# Mutating a minibinder against an MmcQ/YjbR family DNA-binding protein

The target is an MmcQ/YjbR family DNA-binding protein from Chitinophagaceae.

Target sequence: MTIKYNSNVPTLIELHNAIKDALGGKYECSIIHDRWSINFKGTQCVLVKKTGMLGICVVPDEKKQIVDVDGVVPNYVLDRVVFGNFVTRLLLVAPWNKLEQEVASAIRAKLS

Starting binder sequence: SVYEGFVKALYEATDEEDALTAYLVFMVYAGRVRARAIREGDEARVREVERNIREFTRLYLEKRDYLRALAAAQ

Structure prediction before any mutation:
């Protein structure tokens, strides 16, 4: 999903701090290099990890004036299993959507 | 290993939905690995995957029962 901004797109550090303040007691929150998107190779993101199978990658994009909030598989070995398999990805849609809403709510509550 | 990754994800689950998701994703994966091993005549791999299926099913049921007990205590 995307969060749209007219101006003042949150920085990566602002996103990390807001998400960690809201969800850090429930989920591991860290800044890492994005390894799930070909278009963002070498870019940093906020990883929100619920389990090794369920996480969220948050990326600010000032040029598009958005914040991307996308489901990922934090464990790299499991990511390879899920990447090439449509059925396993379908099984993750519902838990990804649920976690995306929690993260999006945290961002909206803390960063307007 | 892939199997160890699944076991870890199952242990990290904090509710029944996440435990079930880990189990279902594993069963899809394991079923495909088993089917390929049978086609290739790799009997050692078939035995390994079948052991993993039995073990992971037991771990899932134990985790599910534990999470149900926690939910009932609230």
């Amino acid at each position: 999903m995307t969060i749209k901004y007219n101006s003042n797109v949150p920085t990566l550090i602002e996103l990390h701090n807001a998400i960690k303040d809201a969800l850090g007691g429930k989920y591991e929150c860290s800044i890492i290099h994005d390894r799930w998107s070909i278009n963002f190779k070498g870019t940093q993101c906020v990883l929100v990890k619920k389990t090794g199978m369920l996480g969220i990658c948050v990326v600010p994009d000032e040029k598009k004036q958005i914040v991307d909030v996308d489901g990922v598989v934090p464990n790299y070995v499991l990511d390879r299993v899920v990447f090439g398999n449509f059925v396993t990805r379908l099984l993750l849609v519902a838990p990804w959507n649920k976690l995306e809403q929690e993260v999006a709510s945290a961002i909206r509550a803390k960063l307007s | 290993s892939v199997y160890e990754g699944f076991v870890k994800a199952l242990y990290e689950a904090t509710d029944e939905e996440d435990a079930l998701t880990a189990y279902l994703v594993f069963m899809v994966y394991a079923g495909r690995v088993r089917a390929r091993a049978i086609r290739e005549g790799d009997e050692a791999r078939v035995r390994e995957v079948e052991r993993n299926i039995r073990e992971f099913t037991r771990l899932y049921l134990e985790k599910r029962d534990y999470l149900r007990a926690l939910a009932a205590a609230q």

Every structure, gain, loss and lack of change described here is computed rather than measured.

## Gly5→Phe/Ala13→Thr/Ala22→Trp/Val25→Met

What happens when these four binder side chains grow at once? Predicted binding is greatly reduced, and the candidate cannot be placed reliably on the target. In the starting design, Val25 in helix 2 rests against target Met53, Thr88 and Leu91, while the other three residues only graze the surface. Crowding is plausible, but no single mutation can be blamed.

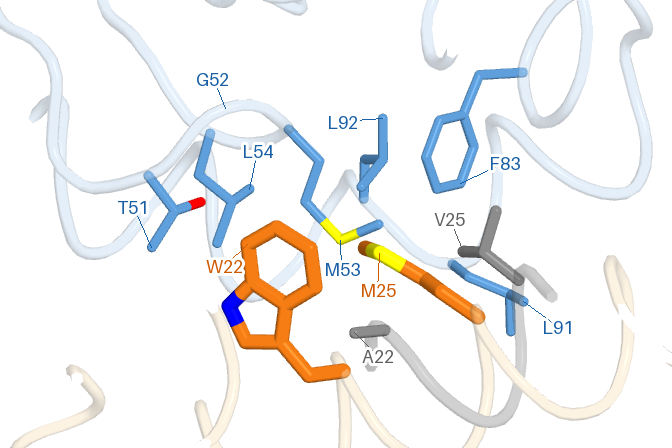
Val25→Met and Ala22→Trp near target Met53, Leu54 and Leu91, with old side chains gray, new ones orange and target residues blue. Dashes in these pictures mark polar contacts in a single prediction; some don't hold up in repeat predictions, and the text doesn't count them.

## Glu12→Asp

How does a shorter acid fare at position 12 in helix 1? Predicted affinity is lower. Glu12 forms a salt bridge with target Lys49, lies against target Thr51 and hydrogen-bonds to the backbone of target Gly52. Aspartate keeps the last two contacts but loses the bridge, probably for lack of reach.

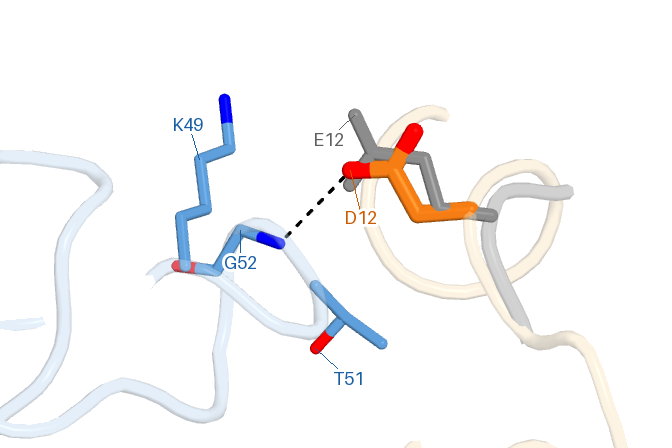
Glu12→Asp beside target Lys49, Thr51 and Gly52.

## Glu12→Asn

What does asparagine do at the same position? It is far inferior by the score, with no dependable bound arrangement. Being both shorter than glutamate and uncharged, it cannot replace the salt bridge to target Lys49, which may account for part of the drop.

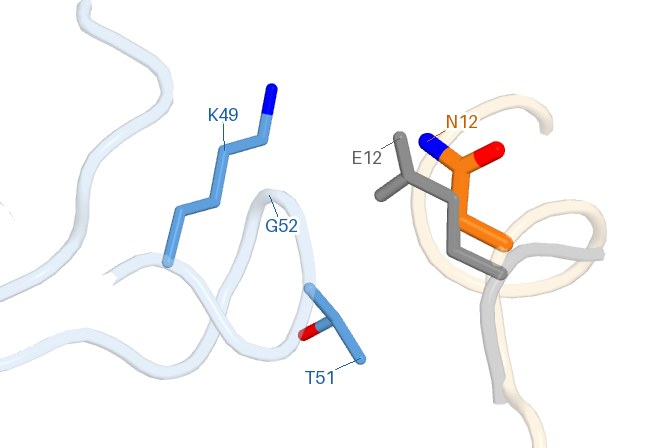
Glu12→Asn with target Lys49, Thr51 and Gly52.

## Asp15→Glu

Does lengthening Asp15, in the loop between helices 1 and 2, make a difference? Predicted binding is improved. Aspartate pairs with target Lys50 alone, whereas glutamate bridges to both Lys50 and Lys98, presumably helped by its extra methylene group. This candidate becomes the parent sequence, on which further mutations are made.

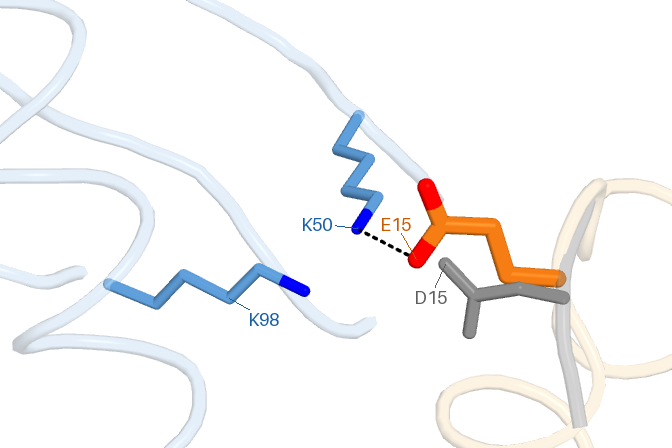
Asp15→Glu with target Lys50 and Lys98.

## Phe6→Trp/Glu17→Gln/Val25→Ser/Val28→Asn

What follows from a larger ring in helix 1 and three neutral polar residues in helix 2? Predicted affinity is much lower. Trp6 retains target Met53 and Leu78 but loses Val81, Gln17 gives up the salt bridge to target Lys98, and Ser25 only skims the patch that valine covered.

Asn28 gains a hydrogen bond to target Asn85 but loses target Thr88, and binder Arg32 no longer rests on Asn85. Poorer nonpolar packing is a likely contributor, though the mutations cannot be judged separately.

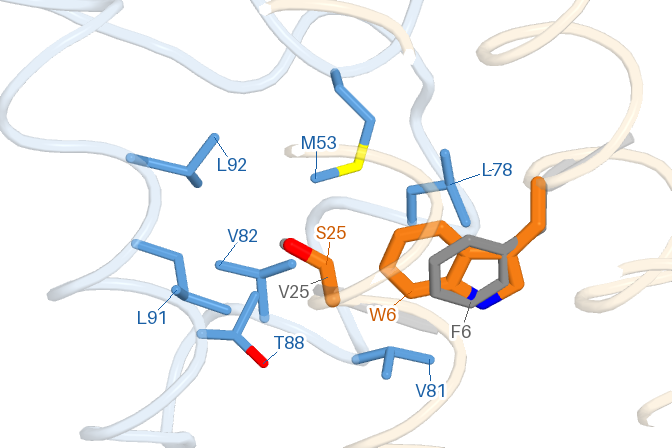
Phe6→Trp and Val25→Ser among target Met53, Leu78, Val81, Thr88 and Leu91.

## Glu12→Gly

What if binder Glu12 loses its side chain altogether? Predicted binding is sharply reduced. Glycine makes only glancing contact with target Lys50 and Thr51, and both the salt bridge and the hydrogen bond disappear. Its flexibility may also loosen helix 1.

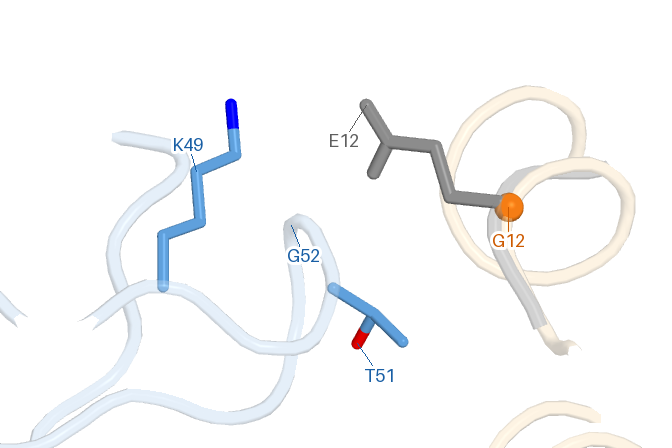
Glu12→Gly near target Lys49, Thr51 and Gly52.

## Glu15→His

How does histidine compare with glutamate at loop position 15? The candidate is inferior to the parent sequence by the score. The salt bridges to target Lys50 and Lys98 give way to a faint contact with Lys50. Histidine is mostly uncharged at neutral pH, so it is probably a poorer partner for these lysines.

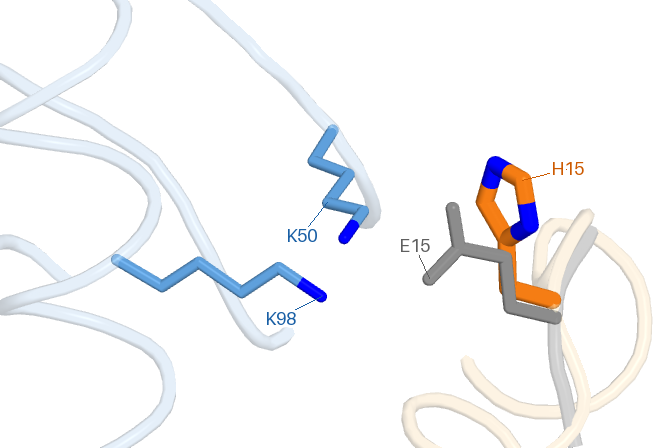
Glu15→His beside target Lys50 and Lys98.

## Gly5→Asn

What comes of giving Gly5, in helix 1, an amide side chain? Predicted affinity is higher. Glycine scarcely reaches the target, but asparagine hydrogen-bonds to target Asn75 and nestles against Asn75, Val77 and Leu78. Elsewhere, binder Val2 loses target Val81, and binder Lys8 is no longer near the like charge of target Lys49. The added contacts probably explain the gain, and Asn5 joins Glu15 in the parent sequence.

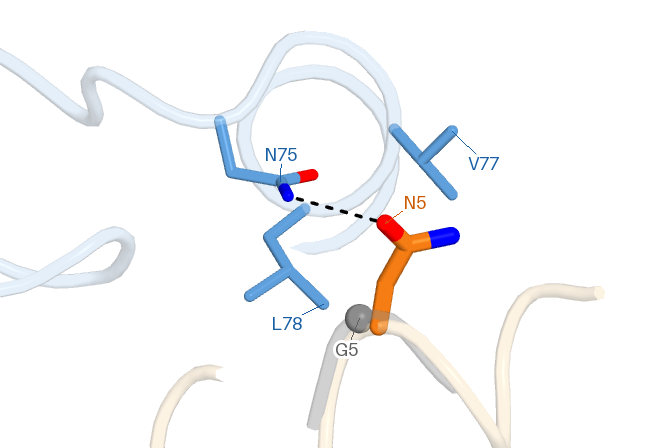
Gly5→Asn with target Asn75, Val77 and Leu78.

## Glu12→Ser

How does a small hydroxyl side chain serve at position 12? Predicted binding is reduced. Serine merely brushes target Thr51 and Gly52 and has no bridge to Lys49, although binder Ala9 gains contact with target Met53. The contacts do not settle why serine costs less than asparagine.

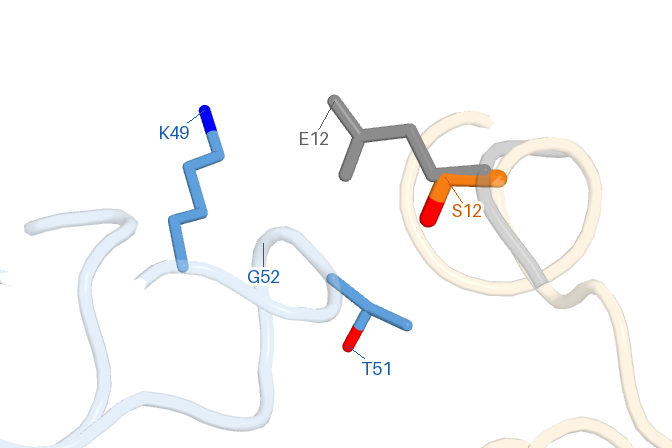
Glu12→Ser beside target Lys49, Thr51 and Gly52.

## Ala9→Asp

What does an acid do in place of Ala9 in helix 1? Predicted binding is essentially unchanged. Where alanine hardly meets the target, aspartate hydrogen-bonds to target Thr51 and the backbone of Gly52 and Met53, and lies against Met53 and Leu78. The cost of stripping water from a charge may offset these gains. The parent sequence keeps Ala9.

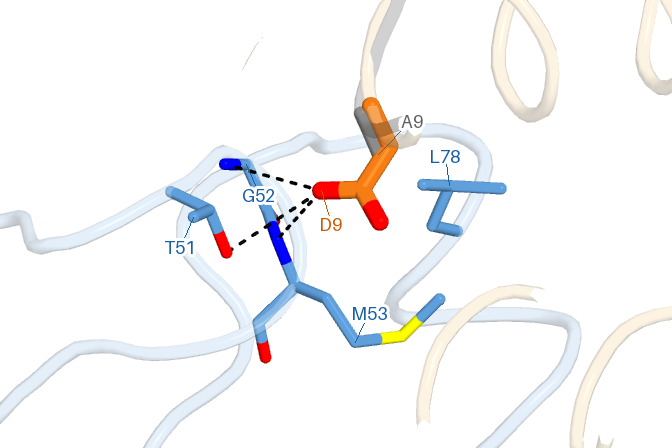
Ala9→Asp with target Thr51, Gly52, Met53 and Leu78.

## Thr14→Lys

Does a long, basic side chain at loop position 14 matter? Predicted affinity stays about level. Threonine has no lasting target contact, while lysine lies along target Lys50 and hydrogen-bonds to its backbone. Binder Glu15 also gains packing there. Nearby positive charge may cancel the benefit, and the candidate is not adopted.

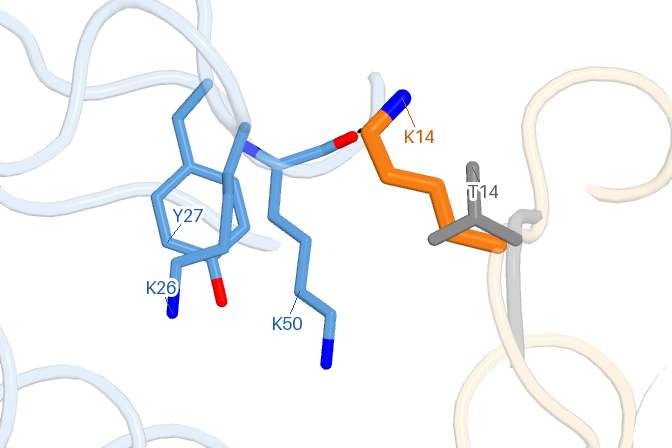
Thr14→Lys near target Lys26, Tyr27 and Lys50.

## Asn5→Phe/Glu12→Thr/Leu24→Tyr/Val28→Leu

How do these four mutations across helices 1 and 2 fare together? The candidate is far inferior by the score, and its position on the target is uncertain. It removes the side chains that hydrogen-bond to target Asn75 and pair with target Lys49, while enlarging those facing target Val87, Thr88 and Leu91. Any of these changes could contribute.

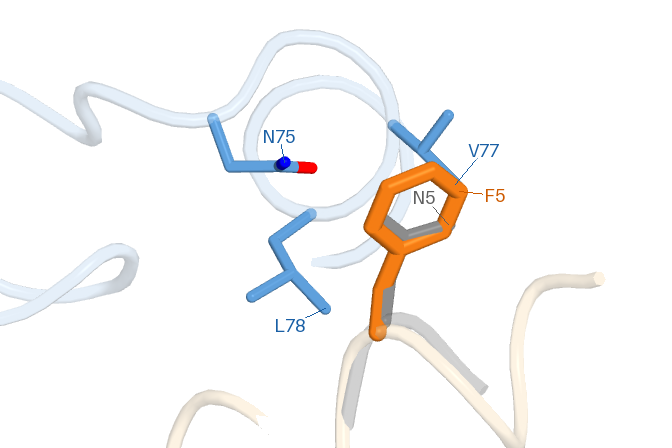
Asn5→Phe beside target Asn75, Val77 and Leu78.

## Glu17→Asp

What is the effect of shortening Glu17 in helix 2? Predicted binding is about the same, so the parent sequence stays. The salt bridge to target Lys98 fades to a marginal contact, suggesting that this pair matters less than the one made by binder Glu12.

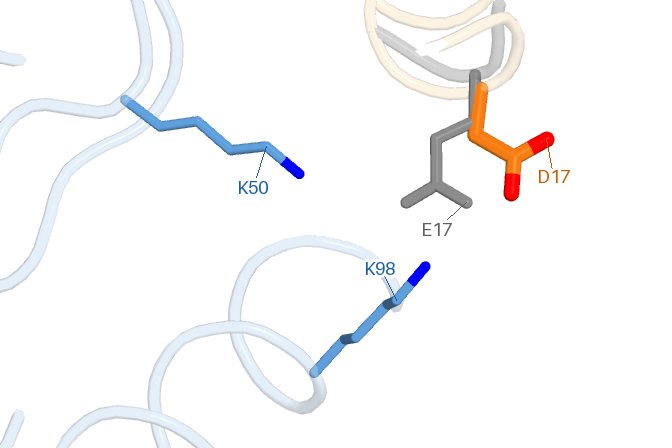
Glu17→Asp with target Lys50 and Lys98.

## Leu24→Tyr

How does an aromatic ring compare with Leu24 in helix 2? The candidate is neither superior nor inferior by the score. Both side chains lean on target Leu91, and the tyrosine hydroxyl finds no new partner. Leucine is retained.

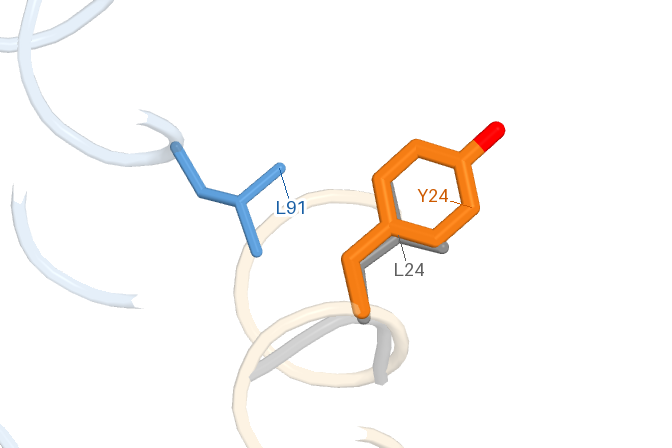
Leu24→Tyr beside target Leu91.

## Asp18→Tyr

And what does tyrosine do in place of Asp18, earlier in that helix? Predicted affinity is much lower. The ring touches target Lys50, Leu54 and Pro95, but aspartate's salt bridge to Lys50 is gone. Broader packing apparently cannot make up for the lost charge, or the ring may be too bulky here.

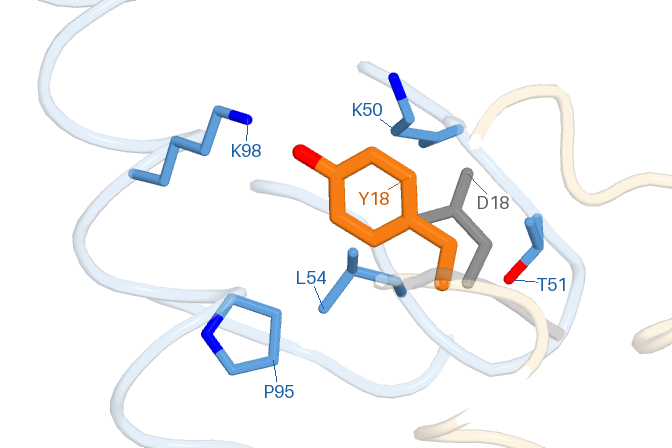
Asp18→Tyr among target Lys50, Leu54 and Pro95.

## Asn5→Glu/Ala9→Val/Glu15→Asp/Leu61→Arg

What results from mutating helix 1, the loop and helix 3 together? Predicted binding is roughly unchanged. Glu5 preserves the hydrogen bond to target Asn75, and Val9 adds packing against target Gly52, Met53 and Leu78, while binder Phe6 loses target Val81.

Asp15 still pairs with target Lys50, the only salt-bridge partner of Glu15 in the current parent's model. Position 61 has no steady target contact either way. Gains and losses may be cancelling, and none of the mutations is carried forward.

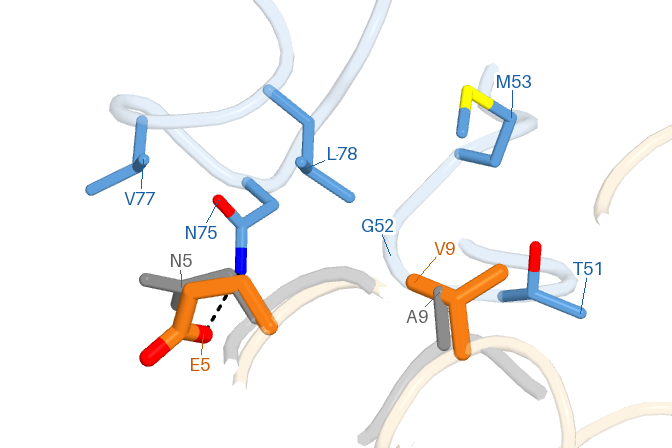
Asn5→Glu and Ala9→Val with target Gly52, Met53, Asn75, Val77 and Leu78.

## Glu12→Tyr

What happens with an aromatic residue at position 12? Predicted binding is greatly reduced, and no trustworthy complex emerges. Tyrosine lacks the charge to pair with target Lys49 and may fit poorly beside target Thr51 and Gly52.

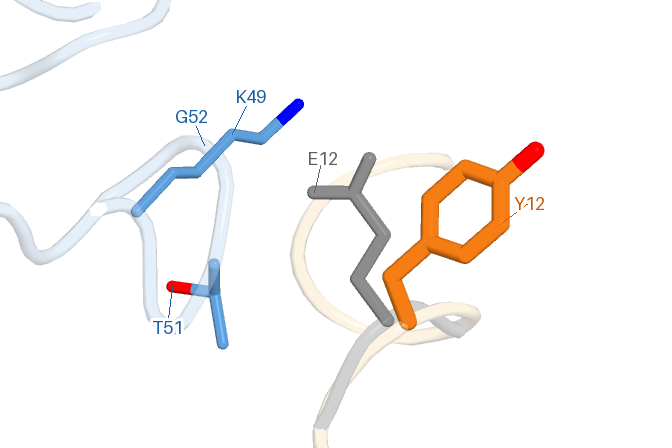
Glu12→Tyr laid onto the earlier design's pose, with target Lys49, Thr51 and Gly52.

## Ala9→Asp/Thr14→Lys/Glu16→Pro/Arg32→Met

How do Asp9 and Lys14 behave alongside Pro16 and Met32? The candidate is superior by the score, and all four mutations enter the parent sequence. Asp9 again hydrogen-bonds to target Thr51 and the backbone of Gly52 and Met53. Lys14 bonds to the backbone of target Lys50 and now also reaches target Tyr27.

In helix 2, Met32 rests on target Asn85 as arginine did, and position 16 still has no steady target contact, though proline might stiffen the start of the helix. Asp9 and Lys14 each make little difference alone, so the gain cannot be assigned to any one mutation.

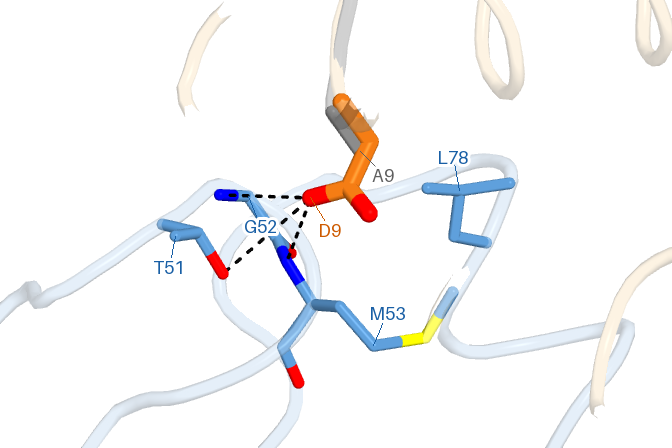
Ala9→Asp beside target Thr51, Gly52, Met53 and Leu78.

## Val25→Ile

Does one more carbon at position 25 in helix 2 change anything? Predicted affinity holds about steady. Isoleucine keeps the contacts with target Met53, Thr88 and Leu91 and extends to Leu92. Valine seems to cover this nonpolar patch adequately, and it stays.

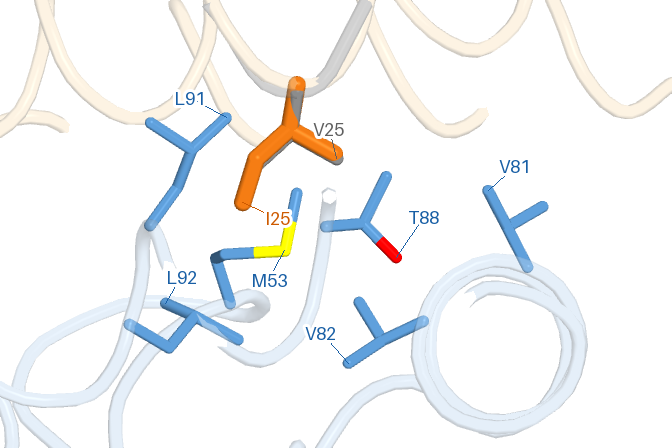
Val25→Ile among target Met53, Thr88, Leu91 and Leu92.

## What the predictions favor

The best design carries Gly5→Asn/Ala9→Asp/Thr14→Lys/Asp15→Glu/Glu16→Pro/Arg32→Met. Its predicted binding is greatly improved over the start, and its interface is modelled with confidence.

Final binder sequence: SVYENFVKDLYEAKEPEDALTAYLVFMVYAGMVRARAIREGDEARVREVERNIREFTRLYLEKRDYLRALAAAQ

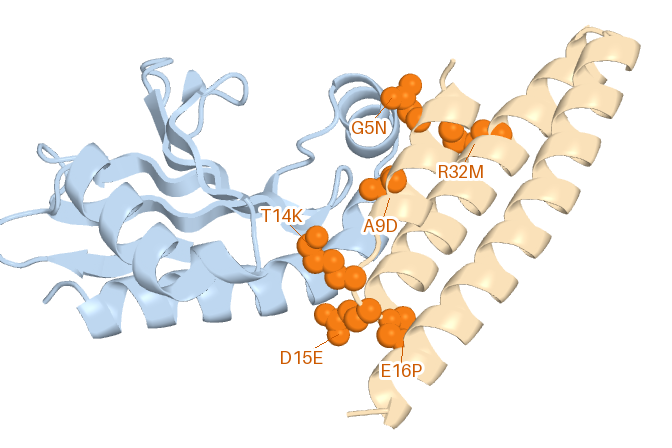
The whole final complex, with the target pale blue, the binder pale orange and side chains that differ from the start as orange spheres.

The predictions favor acidic binder residues facing target Lys49, Lys50 and Lys98. Glutamate at position 12 outperforms every replacement tried, glutamate is preferred at 15, and aspartate far surpasses tyrosine at 18. Position 17 accepts either acid.

They also favor a hydrogen-bonding side chain at binder position 5, such as asparagine, facing target Asn75. Binder Phe6, Leu24, Val25, Val28 and Tyr29 cover the largely nonpolar surface of target Met53, Leu78, Val81, Val87, Thr88 and Leu91, with tyrosine tolerated at 24 and isoleucine at 25. Binder Asp9, Lys14, Pro16 and Met32 are supported as a set.

The predictions argue against shortening Glu12 or removing the negative charge at 12, 15 or 18. With less certainty, because those mutations come in groups, they also disfavor adding several bulky residues at once or making positions 25 and 28 polar. Extra contacts alone do not ensure higher predicted affinity.